# A nanobody against a DUF4375 domain-containing protein

## The starting design and how it sits

The starting design is a nanobody (VHH) that lies against a mostly helical surface of its target, a DUF4375 domain-containing protein. All structures and effects on binding here are computed from a model's assessment of the interface, not measured.

Target sequence: MPEFSDAIETTESVDNSQSSGSFEQILPAHSAAIYREFQAGRVIVRDVWDNNRSELRANSLYNLLYNHLSHFRTLYEHLGSELVFNETGAFFFLKESSDDENEEHDENAFRVQVILLLIGRYFARSGRDLEYLGRPDAGLNEQDLSALASDEEYQEILRAARFEKGLPEALDYLDKRHLLFRAGAGRCFLSSAGLYFLQELVREFEQG

Starting nanobody: EVQLVESGGGLVQAGGSLRLSCVASGITSGFPIMAWYRQPPGNERDWVATIAPRSSAYADSVKGRFTVSRDNAKNTLYLQMNSLEPEDTATYYCWDDFYSIWGQGTLVTVSS

Computed backbone of the complex, before any changes:
């Protein structure tokens, strides 16, 4: 996800024992599905929300990447990108190797930071542990979302991040990137990647 | 419990520069979003700039002329204002997101 490349950090060393026979073991349609997720600007998280079952379910694309990591790293390297694995947050993203400092990436990074931090500080001010933002049985309920949407200062900051339609547009922005999932009954919660990001932003600022 | 105190305002000629400071006192929250707003005489308060950990955003009217920055060791937010215009005349306010608090403001007057 290009707009997150500066905010996502991994130091993980992975044992890449996958063989060159991965082309035979991976259906072309599955490899193409991974590529389409990255083209859409999405991270590939280990667990995705299934609205029909009301539960988190394993993401087969994540498992495919994990089981064939060296293959996909080599593939994307030859396509001019870096496949990044964040084990703590349990997600993959694609970092462009020609990733220049450009205004679009900076603007998108600001947008994501602002949304996550506004959500996080709301939760913290209510006395709730930030980890519960990532739980499908917790997160933000309809009352939380209404409170966030009615706060005048939130509306101004969301407008500054160019979310003219306010909180609904901001949540949709995260949802489209798989940083947030919409659960039934008007609730939402952060994906493992979204939560990891928020926690990193807070941790980096603490003890500054 | 937390207070924001702006300083650095004053009278300046058009084309000049000023640097505003906002010192936060009390226990900080660890949540990093702060902003500058301004209220021109007889008008509503307008957003100027917001700072986040790894980026900043600016109102179109000040982009390229104003720079927001922060010194976390001093709990101080800055606004560097260059190429000032009479339309920049306003009371400038510092705002902290976590506590939802404002400073008392500092007046900037830009004369032609």
């Amino acid at each position: 996800m290009p707009e997150f490349s500066d905010a996502i950090e991994t130091t993980e060393s992975v044992d890449n024992s996958q063989s060159s026979g991965s082309f035979e073991q991976i259906l072309p349609a599955h490899s193409a599905a991974i590529y389409r997720e990255f083209q859409a600007g999405r991270v590939i998280v280990r667990d995705v929300w299934d609205n029909n079952r009301s539960e988190l379910r394993a993401n087969s694309l994540y498992n495919l990447l994990y089981n064939h990591l060296s293959h996909f790293r080599t593939l994307y390297e030859h396509l001019g990108s870096e496949l990044v694995f964040n084990e703590t947050g349990a997600f993959f993203f694609l970092k462009e190797s020609s990733d220049d400092e450009n205004e679009e990436h900076d603007e998108n990074a600001f947008r994501v930071q602002v949304i996550l931090l506004l959500i996080g500080r709301y939760f913290a001010r209510s006395g709730r542990d930030l980890e519960y933002l990532g739980r499908p049985d917790a997160g933000l309920n309809e009352q939380d979302l209404s409170a966030l949407a009615s706060d005048e200062e939130y509306q101004e900051i969301l407008r500054a991040a160019r979310f003219e339609k306010g909180l609904p547009e901001a949540l949709d922005y995260l949802d489209k990137r798989h940083l947030l999932f919409r659960a039934g009954a008007g609730r939402c919660f952060l994906s493992s990647a979204g939560l990891y990001f928020l926690q990193e932003l807070v941790r980096e600022f603490e003890q500054g | 419990e937390v207070q924001l105190v702006e300083s650095g305002g004053g009278l300046v000629q058009a084309g000049g520069s000023l640097r505003l400071s906002c010192v936060a006192s009390g226990i900080t929250s660890g949540f990093p979003i702060m902003a500058w707003y301004r209220q021109p005489p007889g008008n509503e308060r307008d957003w100027v700039a917001t700072i986040a950990p790894r980026s900043s955003a600016y109102a179109d009217s000040v982009k390229g002329r104003f720079t927001v920055s922060r010194d976390n060791a001093k709990n101080t937010l800055y606004l560097q204002m260059n190429s000032l215009e009479p339309e920049d005349t306003a009371t400038y306010y510092c705002w902290d997101d976590f506590y939802s608090i404002w400073g008392q403001g500092t007046l900037v007057t830009v004369s032609s």

Numbering is sequential along each chain, not by an antibody scheme.

In CDR1, Phe31 nestles among target Leu117, Gly120, Arg121, Ala124, Leu130 and Val202. CDR2 gathers around target Phe110 and Gln113, while its Arg54 pairs with target Glu204. In CDR3, Asp97 forms a salt bridge with target Arg121, and Trp95 rests on target Glu153 and Ile157. The framework also takes part, with Tyr37, Trp47 and Arg70 meeting target Glu156, Ala160 and Phe205, respectively.

Each mutant is built from and compared with the running best, which begins as this design.

## S55N + D97Y

S55N + D97Y is predicted to be harmful. Ser55 originally hydrogen-bonds to target Gln113, and Asp97 offers a negative charge to target Arg121. Tyrosine cannot keep that salt bridge, but the mutant has no reliable pose to show which substitution is responsible.

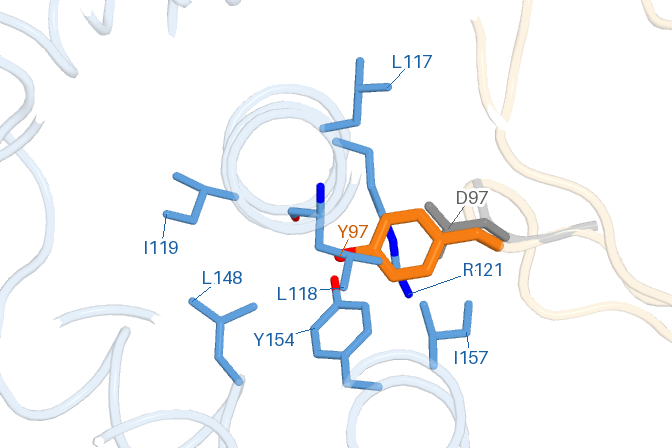
D97Y is laid onto the earlier pose, with the old side chain gray, the new one orange and target residues, including Leu118, Arg121 and Tyr154, blue. In every panel, a dashed line is a polar contact in that particular model; the text counts only contacts that most of the models share.

## G30T + T50S + S100N

The prediction for G30T + T50S + S100N is very harmful. In the running best, Gly30 grazes target Phe205, Thr50 leans on target Phe110 and Ser100 hydrogen-bonds to target Arg125. Restricting a flexible glycine or removing a packing methyl group could be costly, though the mutant cannot be placed well enough to tell.

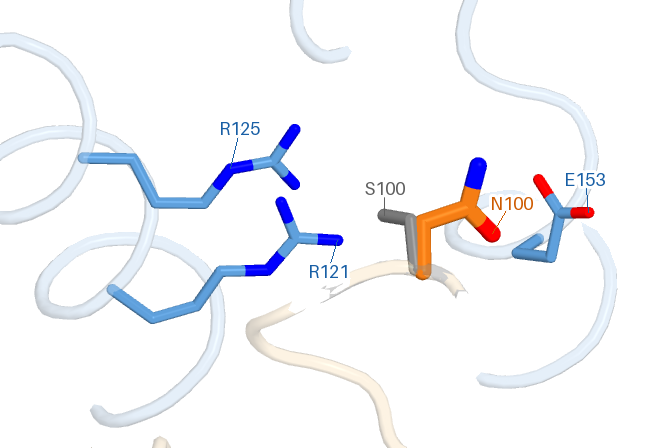
S100N is overlaid on the earlier pose beside target Arg121, Arg125 and Glu153.

## F31W + P32M

Together, F31W + P32M are predicted to be harmful. Phe31 and Pro32 both contact target Leu117 beforehand. Tryptophan may be too large for the phenylalanine's niche, and methionine loosens a backbone that proline restrains. With the new pose uncertain, both explanations are guesses.

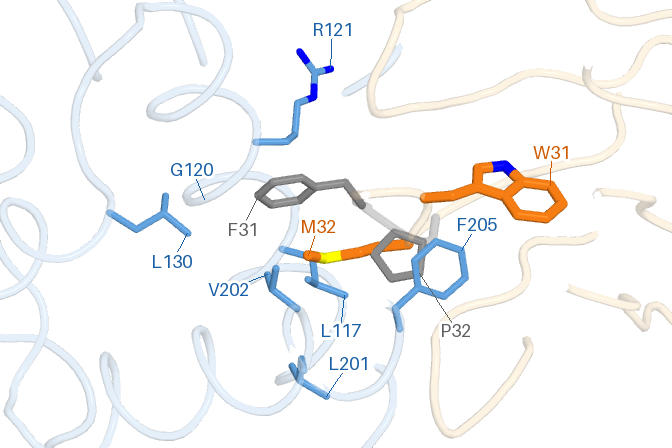
F31W + P32M are superimposed on the earlier pose near target Leu117, Arg121 and Phe205.

## F31N + S56A + A57S

A harmful effect is predicted for F31N + S56A + A57S. Small, polar asparagine is an unlikely match for the largely hydrophobic surroundings of Phe31. However, Ser56 and Ala57 lie by target Phe110 and change too, and no dependable structure emerges. The starting design remains the running best.

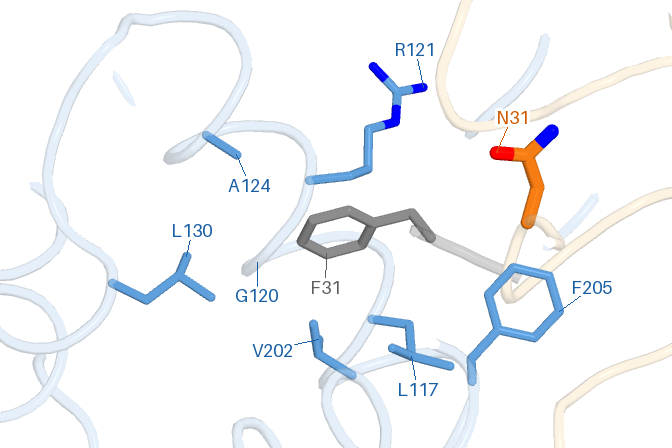
F31N is placed on the earlier pose among target Leu117, Ala124, Leu130 and Val202.

## A52V + S55G + A57R

A52V + S55G + A57R is predicted to be very helpful, and all three substitutions carry forward. Val52 keeps alanine's contacts with target Phe110 and Gln113 while offering more hydrophobic surface. Arg57 stays on target Phe110 and adds a hydrogen bond to the backbone of target Ala160, despite approaching the like charge of target Arg162.

Gly55 gives up serine's hydrogen bond, and Phe31 loses much of its packing. A better fit of CDR2 may outweigh these losses, although no single substitution can take the credit.

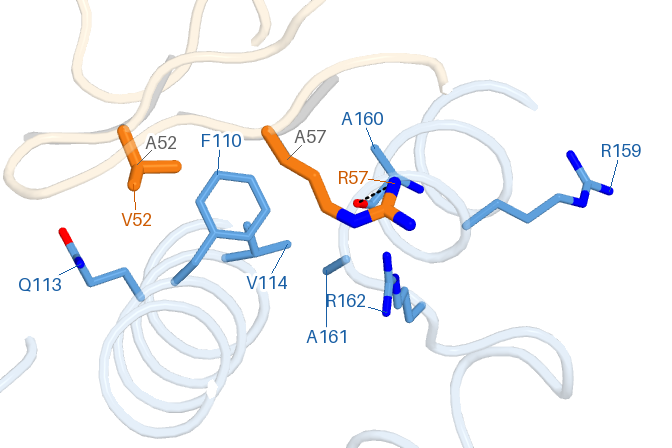
A57R + A52V appear with target Phe110, Gln113, Ala160 and Arg162.

## I33E + G55F + S100H

I33E + G55F + S100H comes out as very harmful in the prediction. Glutamate puts a charge where Ile33 meets target Leu117, and phenylalanine adds bulk where Gly55 skims target Phe110. Histidine replaces Ser100, which by now hydrogen-bonds to target Glu153. Any of these could disturb the fit, but the mutant's placement is unresolved.

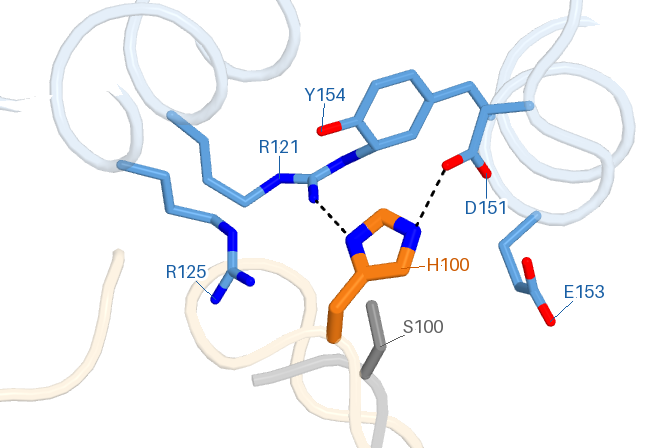
S100H is shown with target Arg121, Arg125 and Glu153.

## V52Y + W95Q + F98Y

For V52Y + W95Q + F98Y, the expected effect is very harmful. Tyrosine may crowd the space Val52 occupies beside target Phe110 and Gln113, while glutamine removes the broad ring that Trp95 lays on target Ile157. Phe98, next to target Arg121, gains a hydroxyl. There is no trustworthy pose against which to check these ideas.

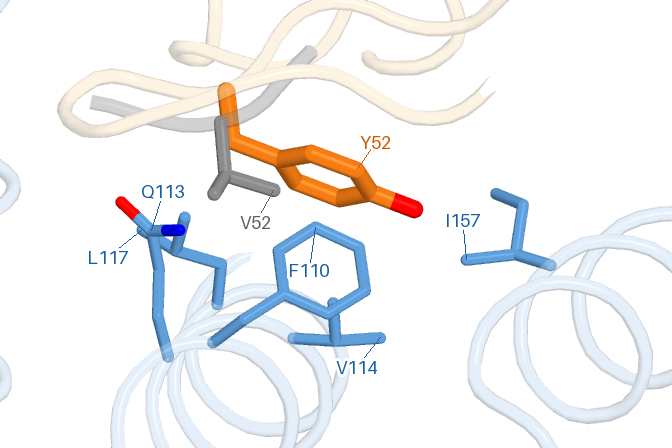
V52Y is drawn with target Phe110, Gln113, Val114 and Leu117.

## F31Q + F98Y

The pair F31Q + F98Y is predicted to be harmful. Position 31 only brushes target Phe205, both before and after. Tyr98 still lies against target Arg121 but lacks the backbone hydrogen bond from Phe98 to target Arg125, suggesting an unfavorable adjustment of CDR3.

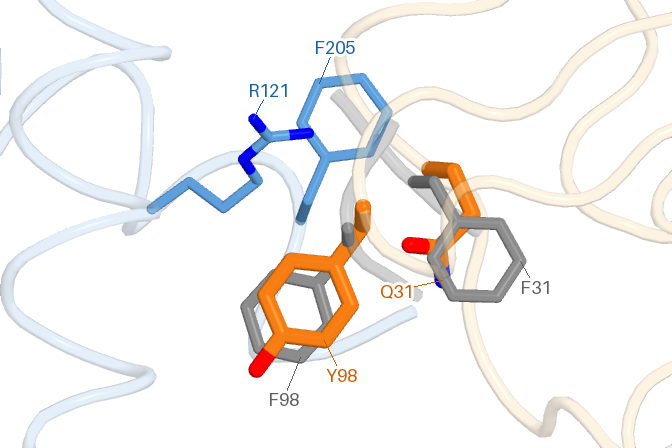
F98Y + F31Q are shown alongside target Arg121 and Phe205.

## P32R + R54S + D97G

With P32R + R54S + D97G, the predicted result is harmful. Arg32 retains proline's contact with target Phe205 but not with target Leu117. Ser54 hydrogen-bonds to target Gln113 and the backbone of target Phe110, and Gly97 keeps a backbone bond to target Arg121. The pose shifts, however, and the salt bridges of Arg54 and Asp97 vanish. The short replacements probably return too little for what is lost.

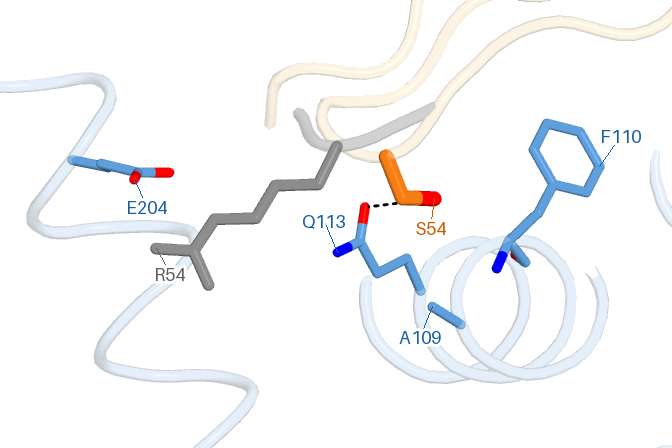
R54S appears with target Ala109, Phe110, Gln113 and Glu204.

## P32F + R54Y + D97F

A very helpful effect is predicted for P32F + R54Y + D97F, which becomes the running best. Tyr54 trades the salt bridge with target Glu204 for a hydrogen bond and settles against target Gln113 and Leu201, also reaching target Glu3, Phe4 and Ala7. Phe97 loses its predecessor's salt bridge but fits among target Leu118, Arg121, Tyr154 and Ile157. Both positions keep their backbone hydrogen bonds.

Phe32 rests on target Phe205, and Phe31 regains its earlier packing. The previous mutant removes the same salt bridges, so the comparison suggests that they are dispensable when well-fitted rings replace them.

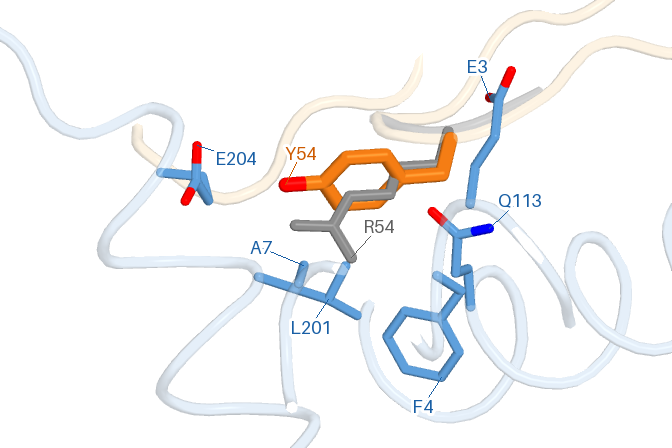
R54Y is shown among target Glu3, Phe4, Ala7, Gln113, Leu201 and Glu204.

## G55Y + S100T

G55Y + S100T is expected to be harmful. Tyr55 spreads over target Asp106, Ala109, Phe110 and Gln113, far beyond glycine's reach. Yet neighboring Tyr54 loses target Phe4 and Ala7, and Thr100 touches target Glu153 without serine's hydrogen bond. The added surface apparently does not repay these disruptions.

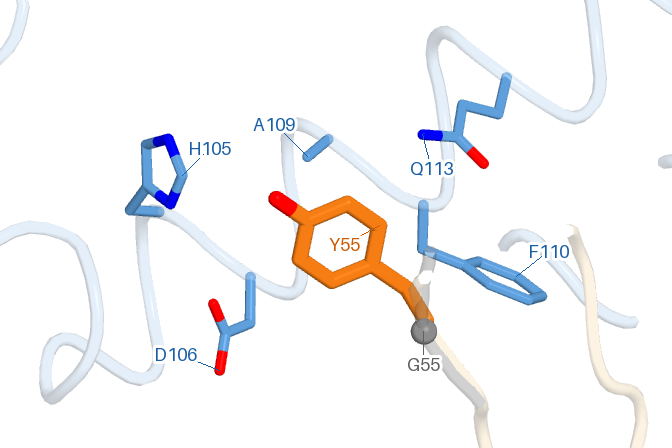
G55Y is drawn beside target Asp106, Ala109, Phe110 and Gln113.

## S29V + Y54L + R57I

In combination, S29V + Y54L + R57I are predicted to be very harmful. Leu54 holds on to target Phe4 and Gln113 but loses target Leu201 and the hydrogen bond to target Glu204, so hydrophobicity alone may not suffice here. Ile57 still meets target Phe110, while Val29 finds no consistent partner. Phe98 also stops packing against target Arg125.

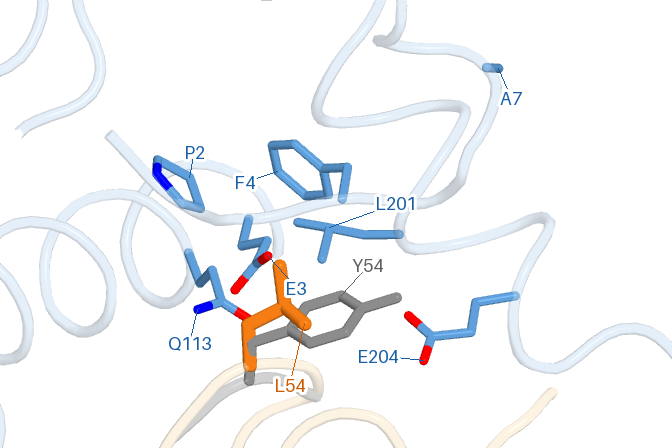
Y54L appears near target Phe4, Gln113, Leu201 and Glu204.

## S29G + Y54N + F97Y

The computed effect of S29G + Y54N + F97Y is very harmful. Asn54 preserves tyrosine's hydrogen bonds but none of its packing, which hints that the ring matters too. Tyr97 contacts target Ile157 and Ala160, leaving target Leu118, Arg121 and Tyr154, perhaps because its hydroxyl is poorly accommodated there. Position 29 stays peripheral.

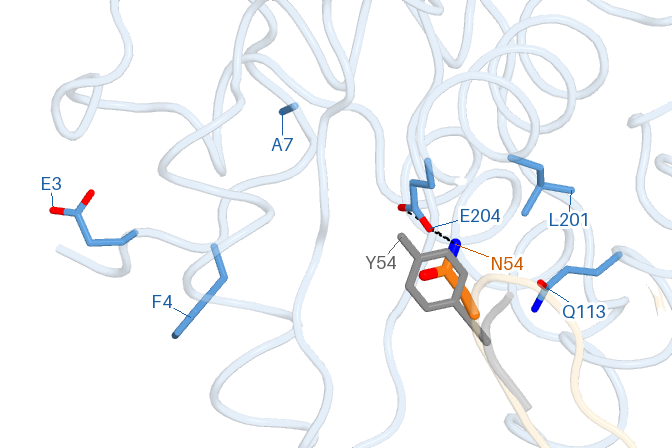
Y54N is shown with target Phe4, Gln113, Leu201 and Glu204.

## G30Y + I33Y + R57K

G30Y + I33Y + R57K is predicted to be very harmful. Lys57 gains a salt bridge to target Glu107, though near the positive target Arg162, and Tyr33 adds target Val114 to isoleucine's contacts. Tyr30 makes no lasting contact. The pose shifts and Phe31 leaves target Leu117, Gly120 and Arg121, plausibly because the new rings crowd CDR1.

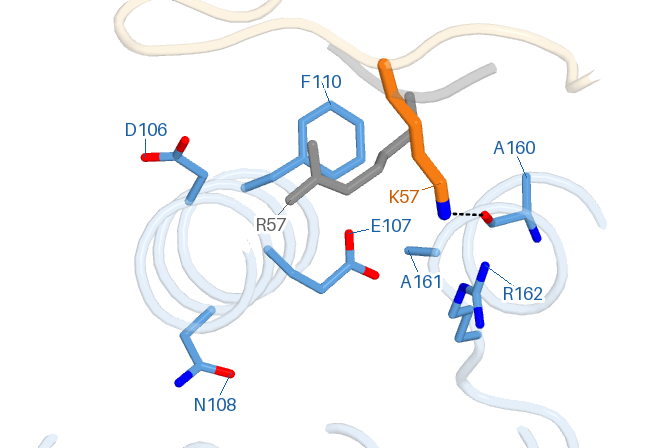
R57K is drawn with target Glu107, Phe110, Ala160 and Arg162.

## F31Y + R57V + F97D

A very harmful outcome is predicted for F31Y + R57V + F97D. Phe31 gains a hydroxyl in mostly nonpolar surroundings, and valine shortens the side chain lying on target Phe110. Aspartate restores the original charge at 97 but removes the ring beside target Leu118 and Tyr154. Lost packing is a reasonable suspicion, although the pose is too uncertain to confirm it.

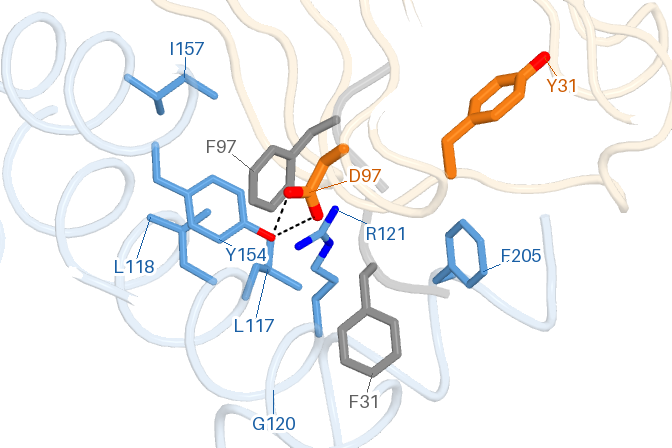
F97D + F31Y appear with target Leu117, Leu118, Arg121, Tyr154 and Ile157.

## I33L + R57N

The substitutions I33L + R57N are predicted to be helpful and are kept. In the running best, Arg57 lies on target Phe110 but no longer bonds to the backbone of target Ala160. Asn57 does both, and brings no positive charge toward target Arg162. Leu33 touches target Leu117 and Ile157 more lightly than isoleucine, while Val52 takes over from Pro53 on target Leu117. The neutral hydrogen bond is a plausible source of the gain, but neither substitution is tested alone.

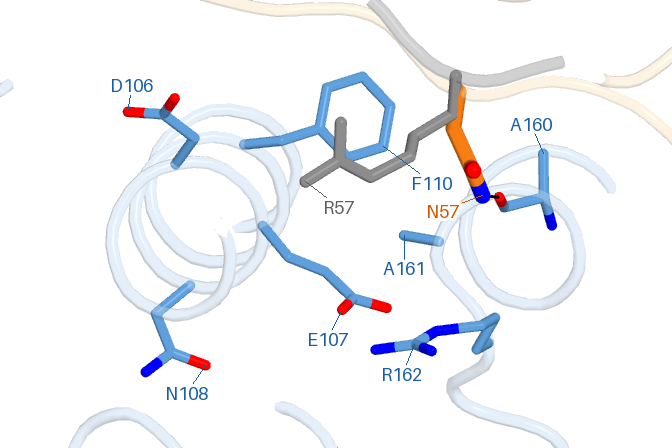
R57N is shown beside target Phe110, Ala160 and Arg162.

## The final design

The overall best carries P32F + I33L + A52V + R54Y + S55G + A57N + D97F. Its interface is modelled with confidence and is predicted to be far better than the starting one.

Final nanobody: EVQLVESGGGLVQAGGSLRLSCVASGITSGFFLMAWYRQPPGNERDWVATIVPYGSNYADSVKGRFTVSRDNAKNTLYLQMNSLEPEDTATYYCWDFFYSIWGQGTLVTVSS

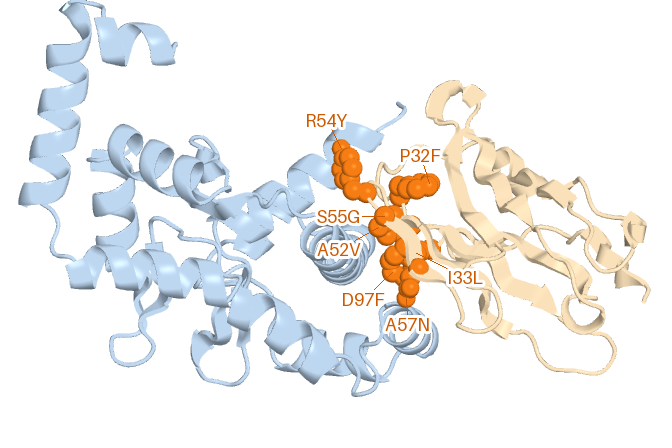
The final complex shows the target in pale blue and the binder in pale orange, with side chains that differ from the start as orange spheres.

## What this target wants from a binder

The predictions favor aromatic rings fitted against the target's helices. Binder Phe31 occupies the patch around target Leu117 and Leu130, Phe32 meets target Phe205, and Phe97 sits among target Leu118, Tyr154 and Ile157. Trp95 and Phe98 extend the CDR3 surface. At binder position 54, tyrosine combines packing on target Gln113 and Leu201 with a hydrogen bond to target Glu204.

Around target Phe110, the favored binder residues are compact: valine at 52, glycine at 55 and a neutral hydrogen-bonding asparagine at 57. Ser100 supplies a small polar partner for target Glu153.

The predictions argue against replacing Phe31, making position 97 polar, or placing large rings at binder positions 30, 33, 52 and 55. Because the substitutions come in groups, these preferences are inferences. Overall, the predictions favor packing that fits alongside the existing anchors, even at the price of a salt bridge.